# Fitting a minibinder to a DUF2147 protein

How do you cover an oily patch of protein when charged groups sit all around it? Nonpolar side chains gain from being buried, but charges and backbone amides need new partners if they give up water. That is the problem at this site on a DUF2147 domain-containing protein from Weeksellaceae, where aromatic and aliphatic residues lie among lysines and carboxylates.

The target sequence is MKKFLWILILACNFAWAQMPDISNVWLNNSKPYIGTIGDRGQELKLKVNISEQNKKNDQEYFISGYSLVDENYAKFEGKVTITKYRDAKRKGVVFGEYELAEEAKGKHSGIFKGRFVYTFRWNKKTEKIEGQYIELIGDWKSYDGSLDFKTRLKNQ

The helical, 75-residue minibinder starts as MADEDPNPFSFLLLQMLRNQRAEVESGKYSKEEIDRIMRYLRRFEERNGPYKANYSPLEQEYDELMRELEELRNQ

Predicted starting complex, target first:
Amino acid sequence: MKKFLWILILACNFAWAQMPDISNVWLNNSKPYIGTIGDRGQELKLKVNISEQNKKNDQEYFISGYSLVDENYAKFEGKVTITKYRDAKRKGVVFGEYELAEEAKGKHSGIFKGRFVYTFRWNKKTEKIEGQYIELIGDWKSYDGSLDFKTRLKNQ
Amino acid sequence: MADEDPNPFSFLLLQMLRNQRAEVESGKYSKEEIDRIMRYLRRFEERNGPYKANYSPLEQEYDELMRELEELRNQ
């Protein structure tokens, strides 16, 4: 059994700098993300009410909130995972993935899943964040497998 | 050298503390809310300590906000 090789691989990951707790970013200043679901561009709102960094994995955040499509309100729970970070000059770009499972309530419940990009800019002189941008691109698939819609959301 | 070209997340963390300070200074708090904010700041230091230690404006903002909360709690 090669389980000790697994342990050595995990130890090699310890050399990375600790990711700070940026859980408040996902809350989006208490505003919903707004965008579309499906090919006809039906409006989708997604609000994050709780965001907490995983104590065991500083790139992972547990989030919960609700989704809204017309009058269809659904609670969700899920995760945001940071996979990559890049910066240049006065701009930072965080890449990652999300997976948000809606509470099962019949055939119109499902899972949001996709990738996100979070961009922020700062001004060194004022020491302020000048702008933040979050985009989530993916799909929503019903639990019963009958529906599969593309989704796109932005912080607005 | 210590403040030269800080980690970009240090500016984001500083903005988070400034937003919290603005809320405290608006006068929208009870003693229970002050205690909750102080617990948040202790967690902030626990998780972001290296960033705070390496960027003096962030350390200053943290210390000033904590001092302000302690004064308010003792009124």

All structures and binding effects here are computed, not measured, and may be mistaken. Each mutant is compared with the parent sequence, meaning the best design up to that point. Changes are always to the binder.

1. What happens with D5Q, F9Y, L12V and L13I? Together they are expected to reduce affinity sharply. In the parent, D5 forms a salt bridge with target K124, F9 fills a nonpolar patch including target I22, Y85 and F120, L12 meets target V25, Y118 and I129, and L13 touches target P20. The mutant has no reliable pose. Removing a charge, adding a hydroxyl and reshaping both leucines could each contribute.

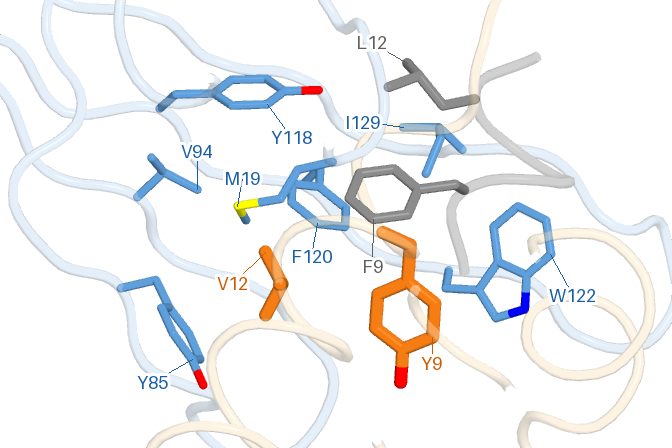
F9Y and L12V near target Y85, F120 and I129, with old side chains in gray, new ones in orange and target residues in blue. The close-ups each come from a single predicted structure, whose polar contacts are dashed; a bond that most other predictions lack is treated as absent in the text.

2. How does the binder respond to F9Q, M16A, R18N and R47K? Affinity is expected to fall steeply, and the model cannot place the binder with confidence. Glutamine brings a polar amide to the oily patch around F9, while alanine probably cannot reach target I22 and N24 as M16 does. The parent's salt bridges, from R18 to target E127 and R47 to target D21, are also at risk.

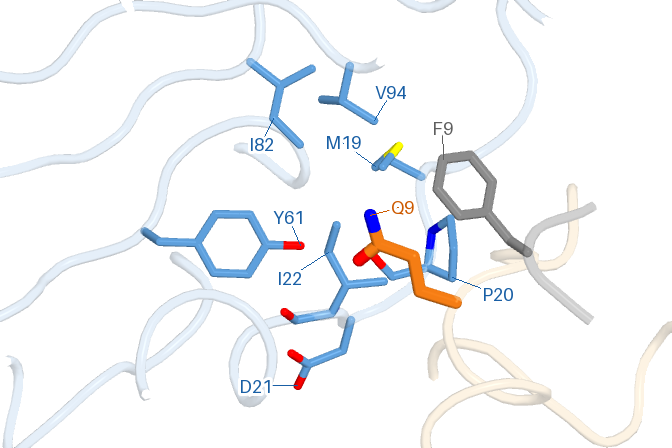
F9Q, overlaid on the parent's pose, near target M19, P20 and I22.

3. What about L13M with M16F? This pair is expected to reduce affinity. The parent residues lie against the target's P20, I22 and N24. Both replacements remain nonpolar, so shape may be the difficulty, perhaps a rigid ring where flexible methionine fits. No dependable pose emerges to test that idea.

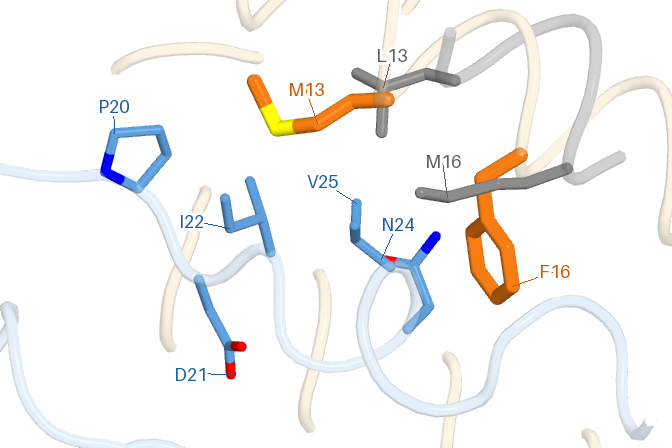
M16F and L13M beside target P20, I22 and N24.

4. Where do L12F and P57A lead? They are expected to reduce affinity greatly, leaving the binding mode uncertain. L12 nestles among target I22, V25, Y118 and I129, which may leave too little room for phenylalanine. The parent's P57 touches target E127, so its replacement could matter too.

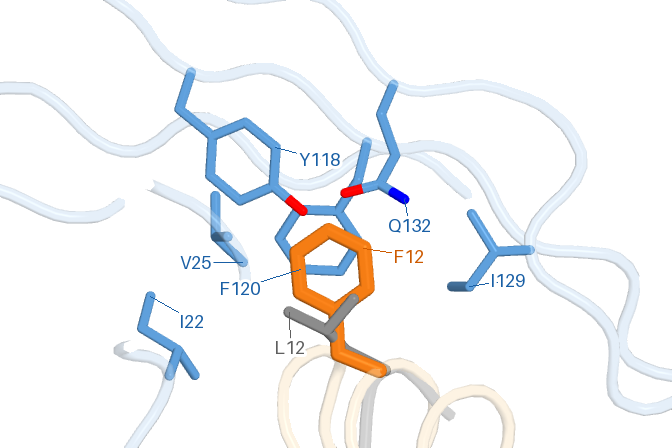
L12F, superimposed on the parent's pose, among target V25, Y118 and I129.

5. Do P8R and Q15S change the picture? Weaker affinity is expected, with no convincing placement of the binder. P8 rests against target D87, F120 and W122. Arginine could in principle pair with that aspartate, but it also brings a long, charged side chain to an aromatic surface. Serine may be too short to reproduce Q15's packing on target I129.

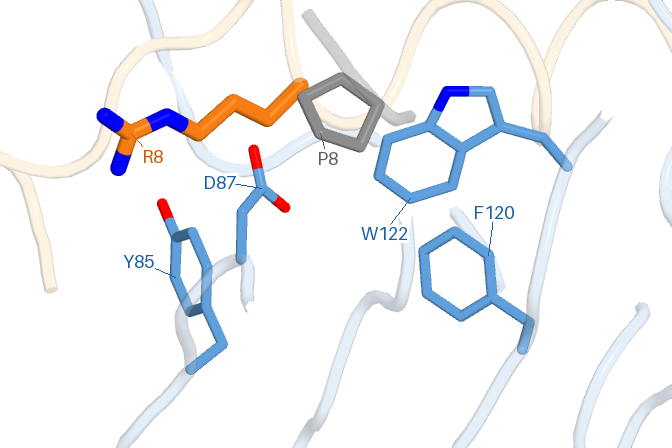
P8R near target D87, F120 and W122.

6. What comes of D5V and F11Y? Affinity is expected to stay about the same. Valine gives up the salt bridge to target K124 and only grazes it. Tyrosine keeps F11's contacts with target W122 and E127, though not with K124. Elsewhere, binder R43 gains a salt bridge to target E52, which may offset the losses.

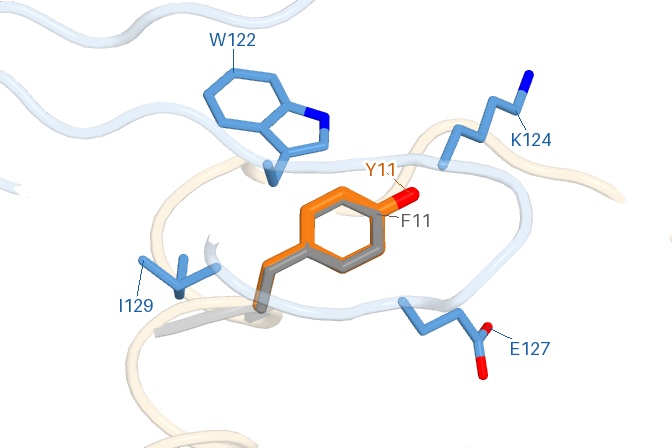
F11Y beside target W122, K124 and E127.

7. How do P8L, F11L, K52A and E59Q fare together? They are expected to enhance affinity, and this mutant becomes the parent sequence. L8 keeps proline's contacts with target D87 and F120, trading W122 for R90 and K91, whose long carbon chains can suit a leucine. L11 retains only target W122, while D5 gains that ring and a salt bridge to target R90. Meanwhile L12 leaves target I22 and V25, and R18 loses its hydrogen bond to target E127. Positions 52 and 59 make no lasting contact before or after. Better packing near the start of the first helix is a plausible explanation, though no change is tested alone.

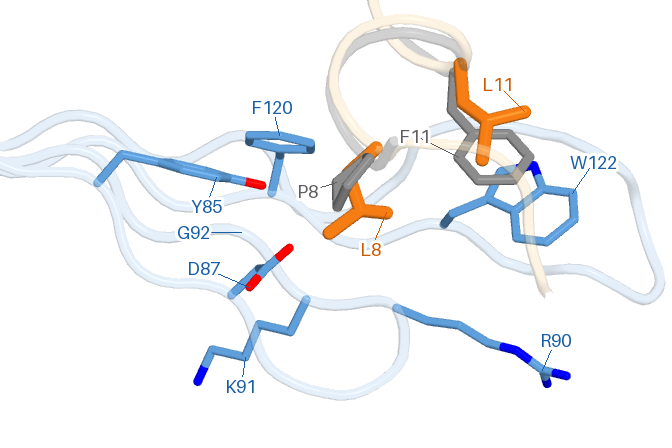
P8L and F11L with target D87, R90, K91, F120 and W122.

8. What is the effect of F9M with Q20I? Little change in affinity is expected, so the parent stays. Methionine keeps the ring's contacts with target P20 and Y85 but drops M19 and F120. Position 20 makes no consistent contact as either residue. A flexible nonpolar chain seems able to stand in for the aromatic ring here.

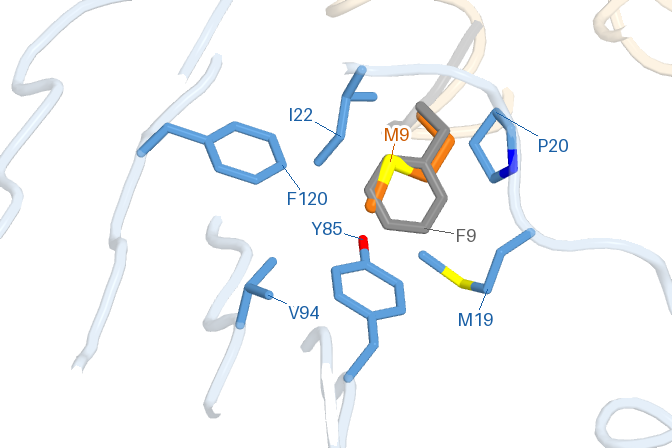
F9M near target M19, P20, Y85 and F120.

9. What follows from L11T, L12F, L13F and P50I? A large drop in affinity is expected, and no trustworthy pose remains. In the parent, L11 covers target W122, L12 sits against target Y118, F120 and I129, L13 meets target P20, and P50 just brushes target Q18. Threonine offers less nonpolar surface, while neighboring phenylalanines may crowd the helix away from the target.

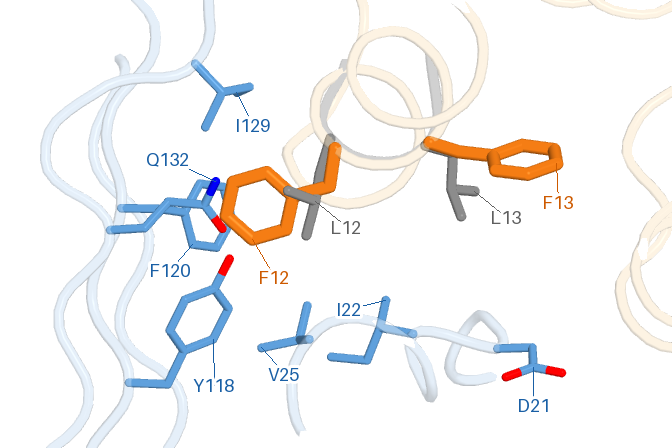
L12F and L13F, laid over the parent's pose, near target I22, Y118 and I129.

10. And L12A with R18K? These changes are expected to reduce affinity considerably, with the binder's position left unresolved. R18 makes only glancing contact with target E127 in the parent, and lysine preserves its charge. Suspicion therefore falls on alanine, which would leave a gap where L12 meets target Y118, F120 and I129.

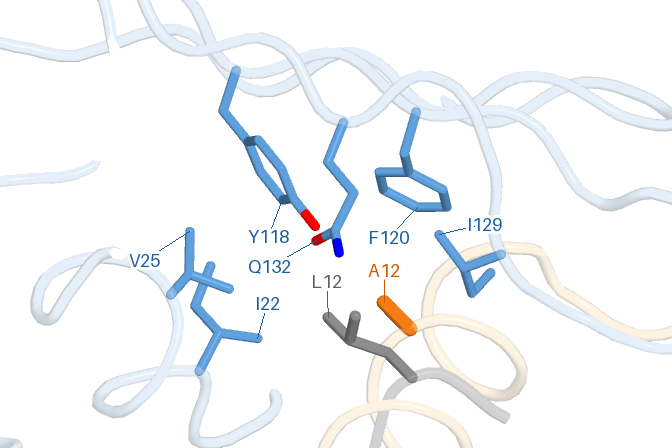
L12A among target Y118, F120 and I129.

11. How does the combination L8I, Q15R, Y40H and N48T perform? Much lower affinity is expected. The parent has hydrogen bonds from Q15 to the backbone of target I129, from Y40 to target N24, and from N48 to the backbone of target D21. Such bonds depend on reach and angle, which these changes alter. Isoleucine also branches closer to the backbone than L8 does. Without a credible pose, the effects cannot be separated.

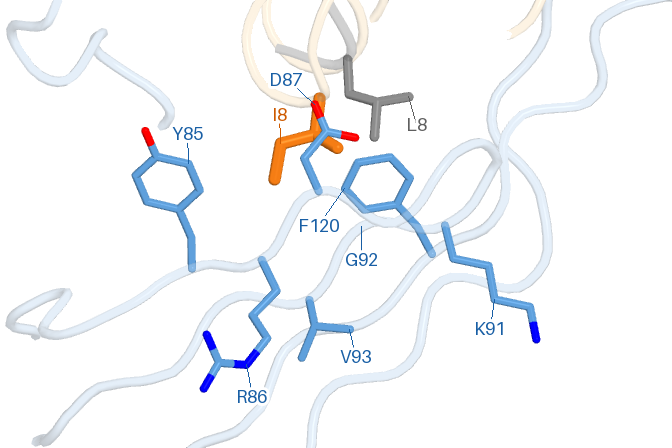
L8I beside target D87, K91 and F120.

12. What do D5E and L12Y do? They are expected to reduce affinity substantially, and the model settles on no firm pose. Glutamate keeps the charge that D5 offers target R90 and K124, but holds it farther out. Tyrosine adds bulk and a hydroxyl where L12 packs. Since both smaller and larger replacements appear in poorly scoring mutants, position 12 may need leucine's particular shape.

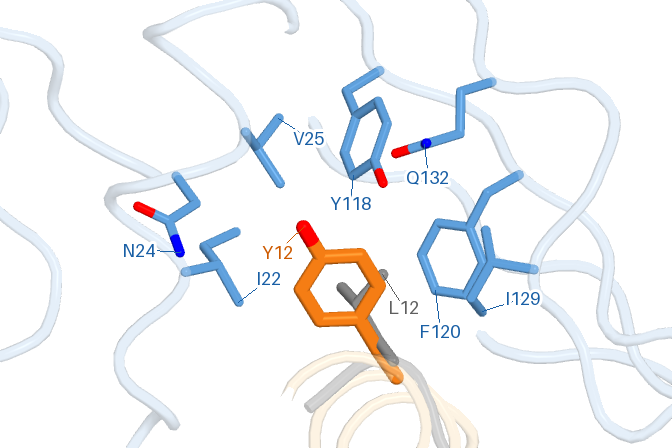
L12Y near target Y118, F120 and I129.

13. What happens when F9M is paired with M16I? The pair is expected to enhance affinity greatly, and both changes enter the parent sequence. M9 again keeps target P20 and Y85 while losing M19 and F120. I16 packs against target N24, just as methionine does. The neutral result for mutant 8 points toward M16I, alone or in concert with M9. A less flexible side chain may pay less to settle into place, but the contacts do not explain the size of the gain.

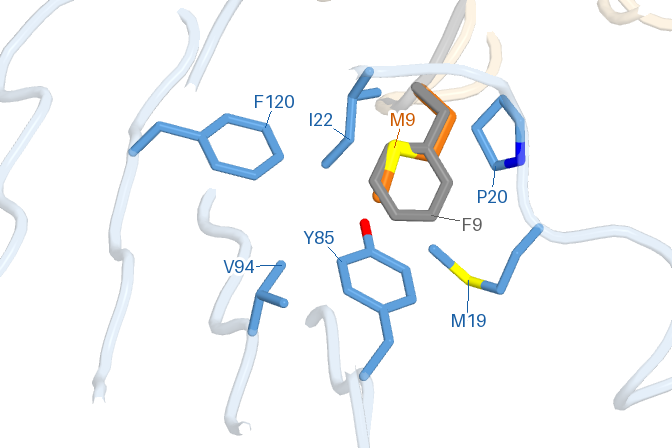
F9M with target P20, I22, Y85 and F120.

14. How does the new parent take M9A and N48F? Its affinity is expected to suffer heavily, and the pose becomes unreliable. Alanine probably falls short of target P20 and Y85, which M9 covers. Phenylalanine's side chain cannot replace N48's hydrogen bond to the backbone of target D21, and it puts a bulky ring beside a charged residue.

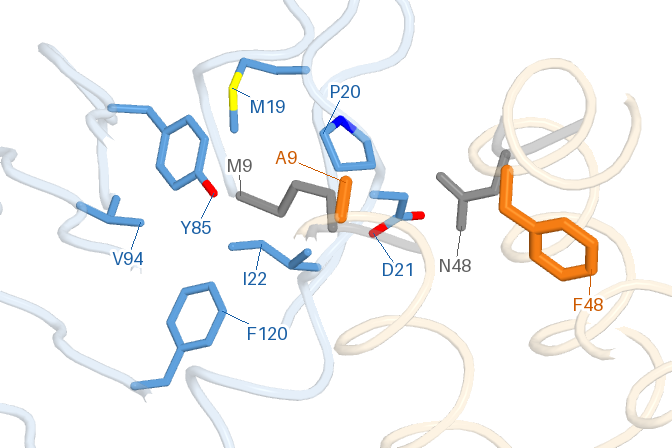
M9A and N48F, overlaid on the parent's pose, near target P20, D21 and Y85.

15. What results from Q20I with Y51W? This mutant is expected to enhance affinity and becomes the parent sequence. Y51 hydrogen-bonds to the backbone of target Q18 and rests on target P20. Tryptophan gives up that bond but spreads across target Q18, M19 and P20. I20 now lightly touches target N24. The broader ring seems the likelier contributor, although the changes are not separated.

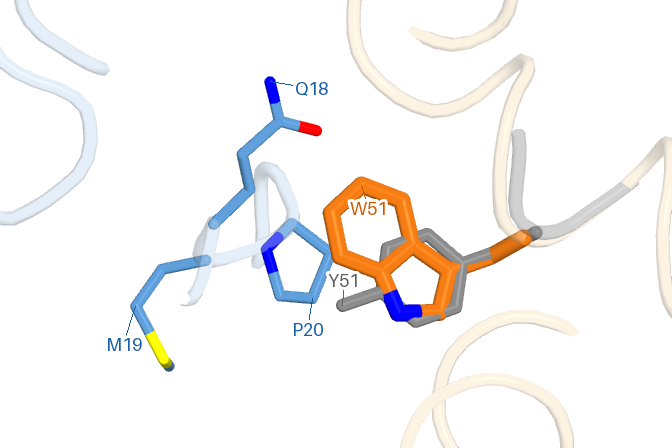
Y51W against target Q18, M19 and P20.

16. What about D5W, L8S, Q15D and R18H? They are expected to reduce affinity markedly. W5 packs on target K89, R90 and K124 but cannot form aspartate's salt bridges. S8 replaces much of leucine's packing with hydrogen bonds to target Y85, D87 and K91. D15 keeps the contacts with target I129, while H18 loses the parent's hydrogen bond to target E127. Binder N7 and M9 gain contacts, but P6 leaves target W122 and W51 leaves target Q18 and M19. The new hydrogen bonds, which compete with water, apparently cannot repay the lost packing and charge pairing.

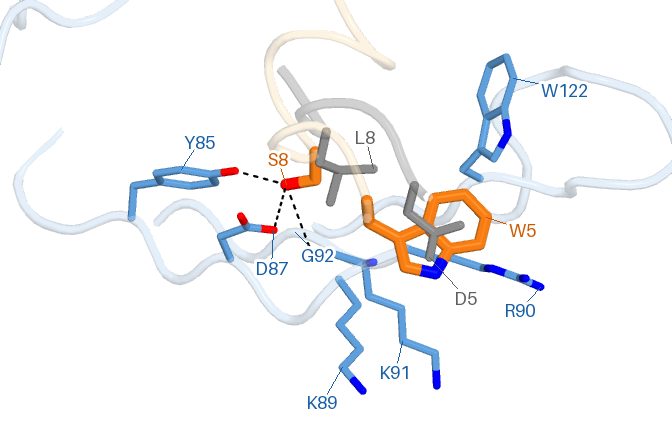
L8S and D5W near target Y85, D87, R90 and K91.

The best design is mutant 15, which carries P8L, F9M, F11L, M16I, Q20I, Y51W, K52A and E59Q. It has a confidently modelled interface and is expected to bind far more tightly than the starting design.

Its sequence is MADEDPNLMSLLLLQILRNIRAEVESGKYSKEEIDRIMRYLRRFEERNGPWAANYSPLQQEYDELMRELEELRNQ

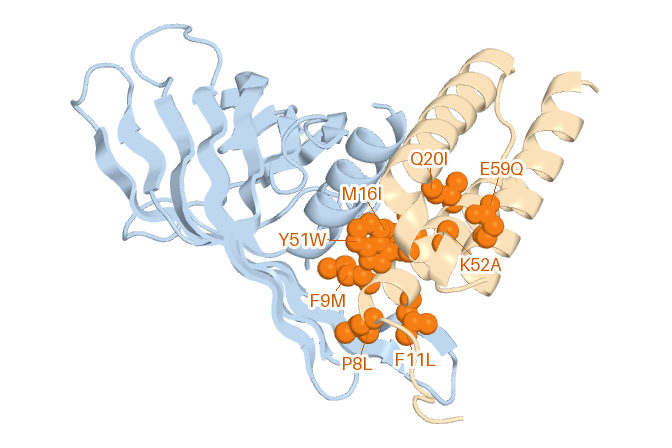
The final complex, with the target in pale blue, the binder in pale orange and side chains that differ from the start as orange spheres.

What does this target want? The predictions favor medium-sized nonpolar side chains along the binder's first helix: L8 against target R90, K91 and F120, M9 on target P20 and Y85, L11 on target W122, L12 on target F120 and I129, L13 on target P20, and I16 on target N24. From the second helix, a broad ring at position 51 covers the target's Q18 to P20 loop.

Polar residues secure the edges. D5 pairs with target R90 and K124, although mutant 6 suggests its charge is not always essential. Q15, R18, R47 and N48 hydrogen-bond to the target backbone at I129, E127, Q53 and D21, respectively.

The predictions argue against replacing L12, putting alanine or glutamine at position 9, placing serine or arginine at 8, adding rings at 13 or 16, and giving up the amide at 48. Because every mutant combines changes, these are patterns across designs rather than proof about any single residue.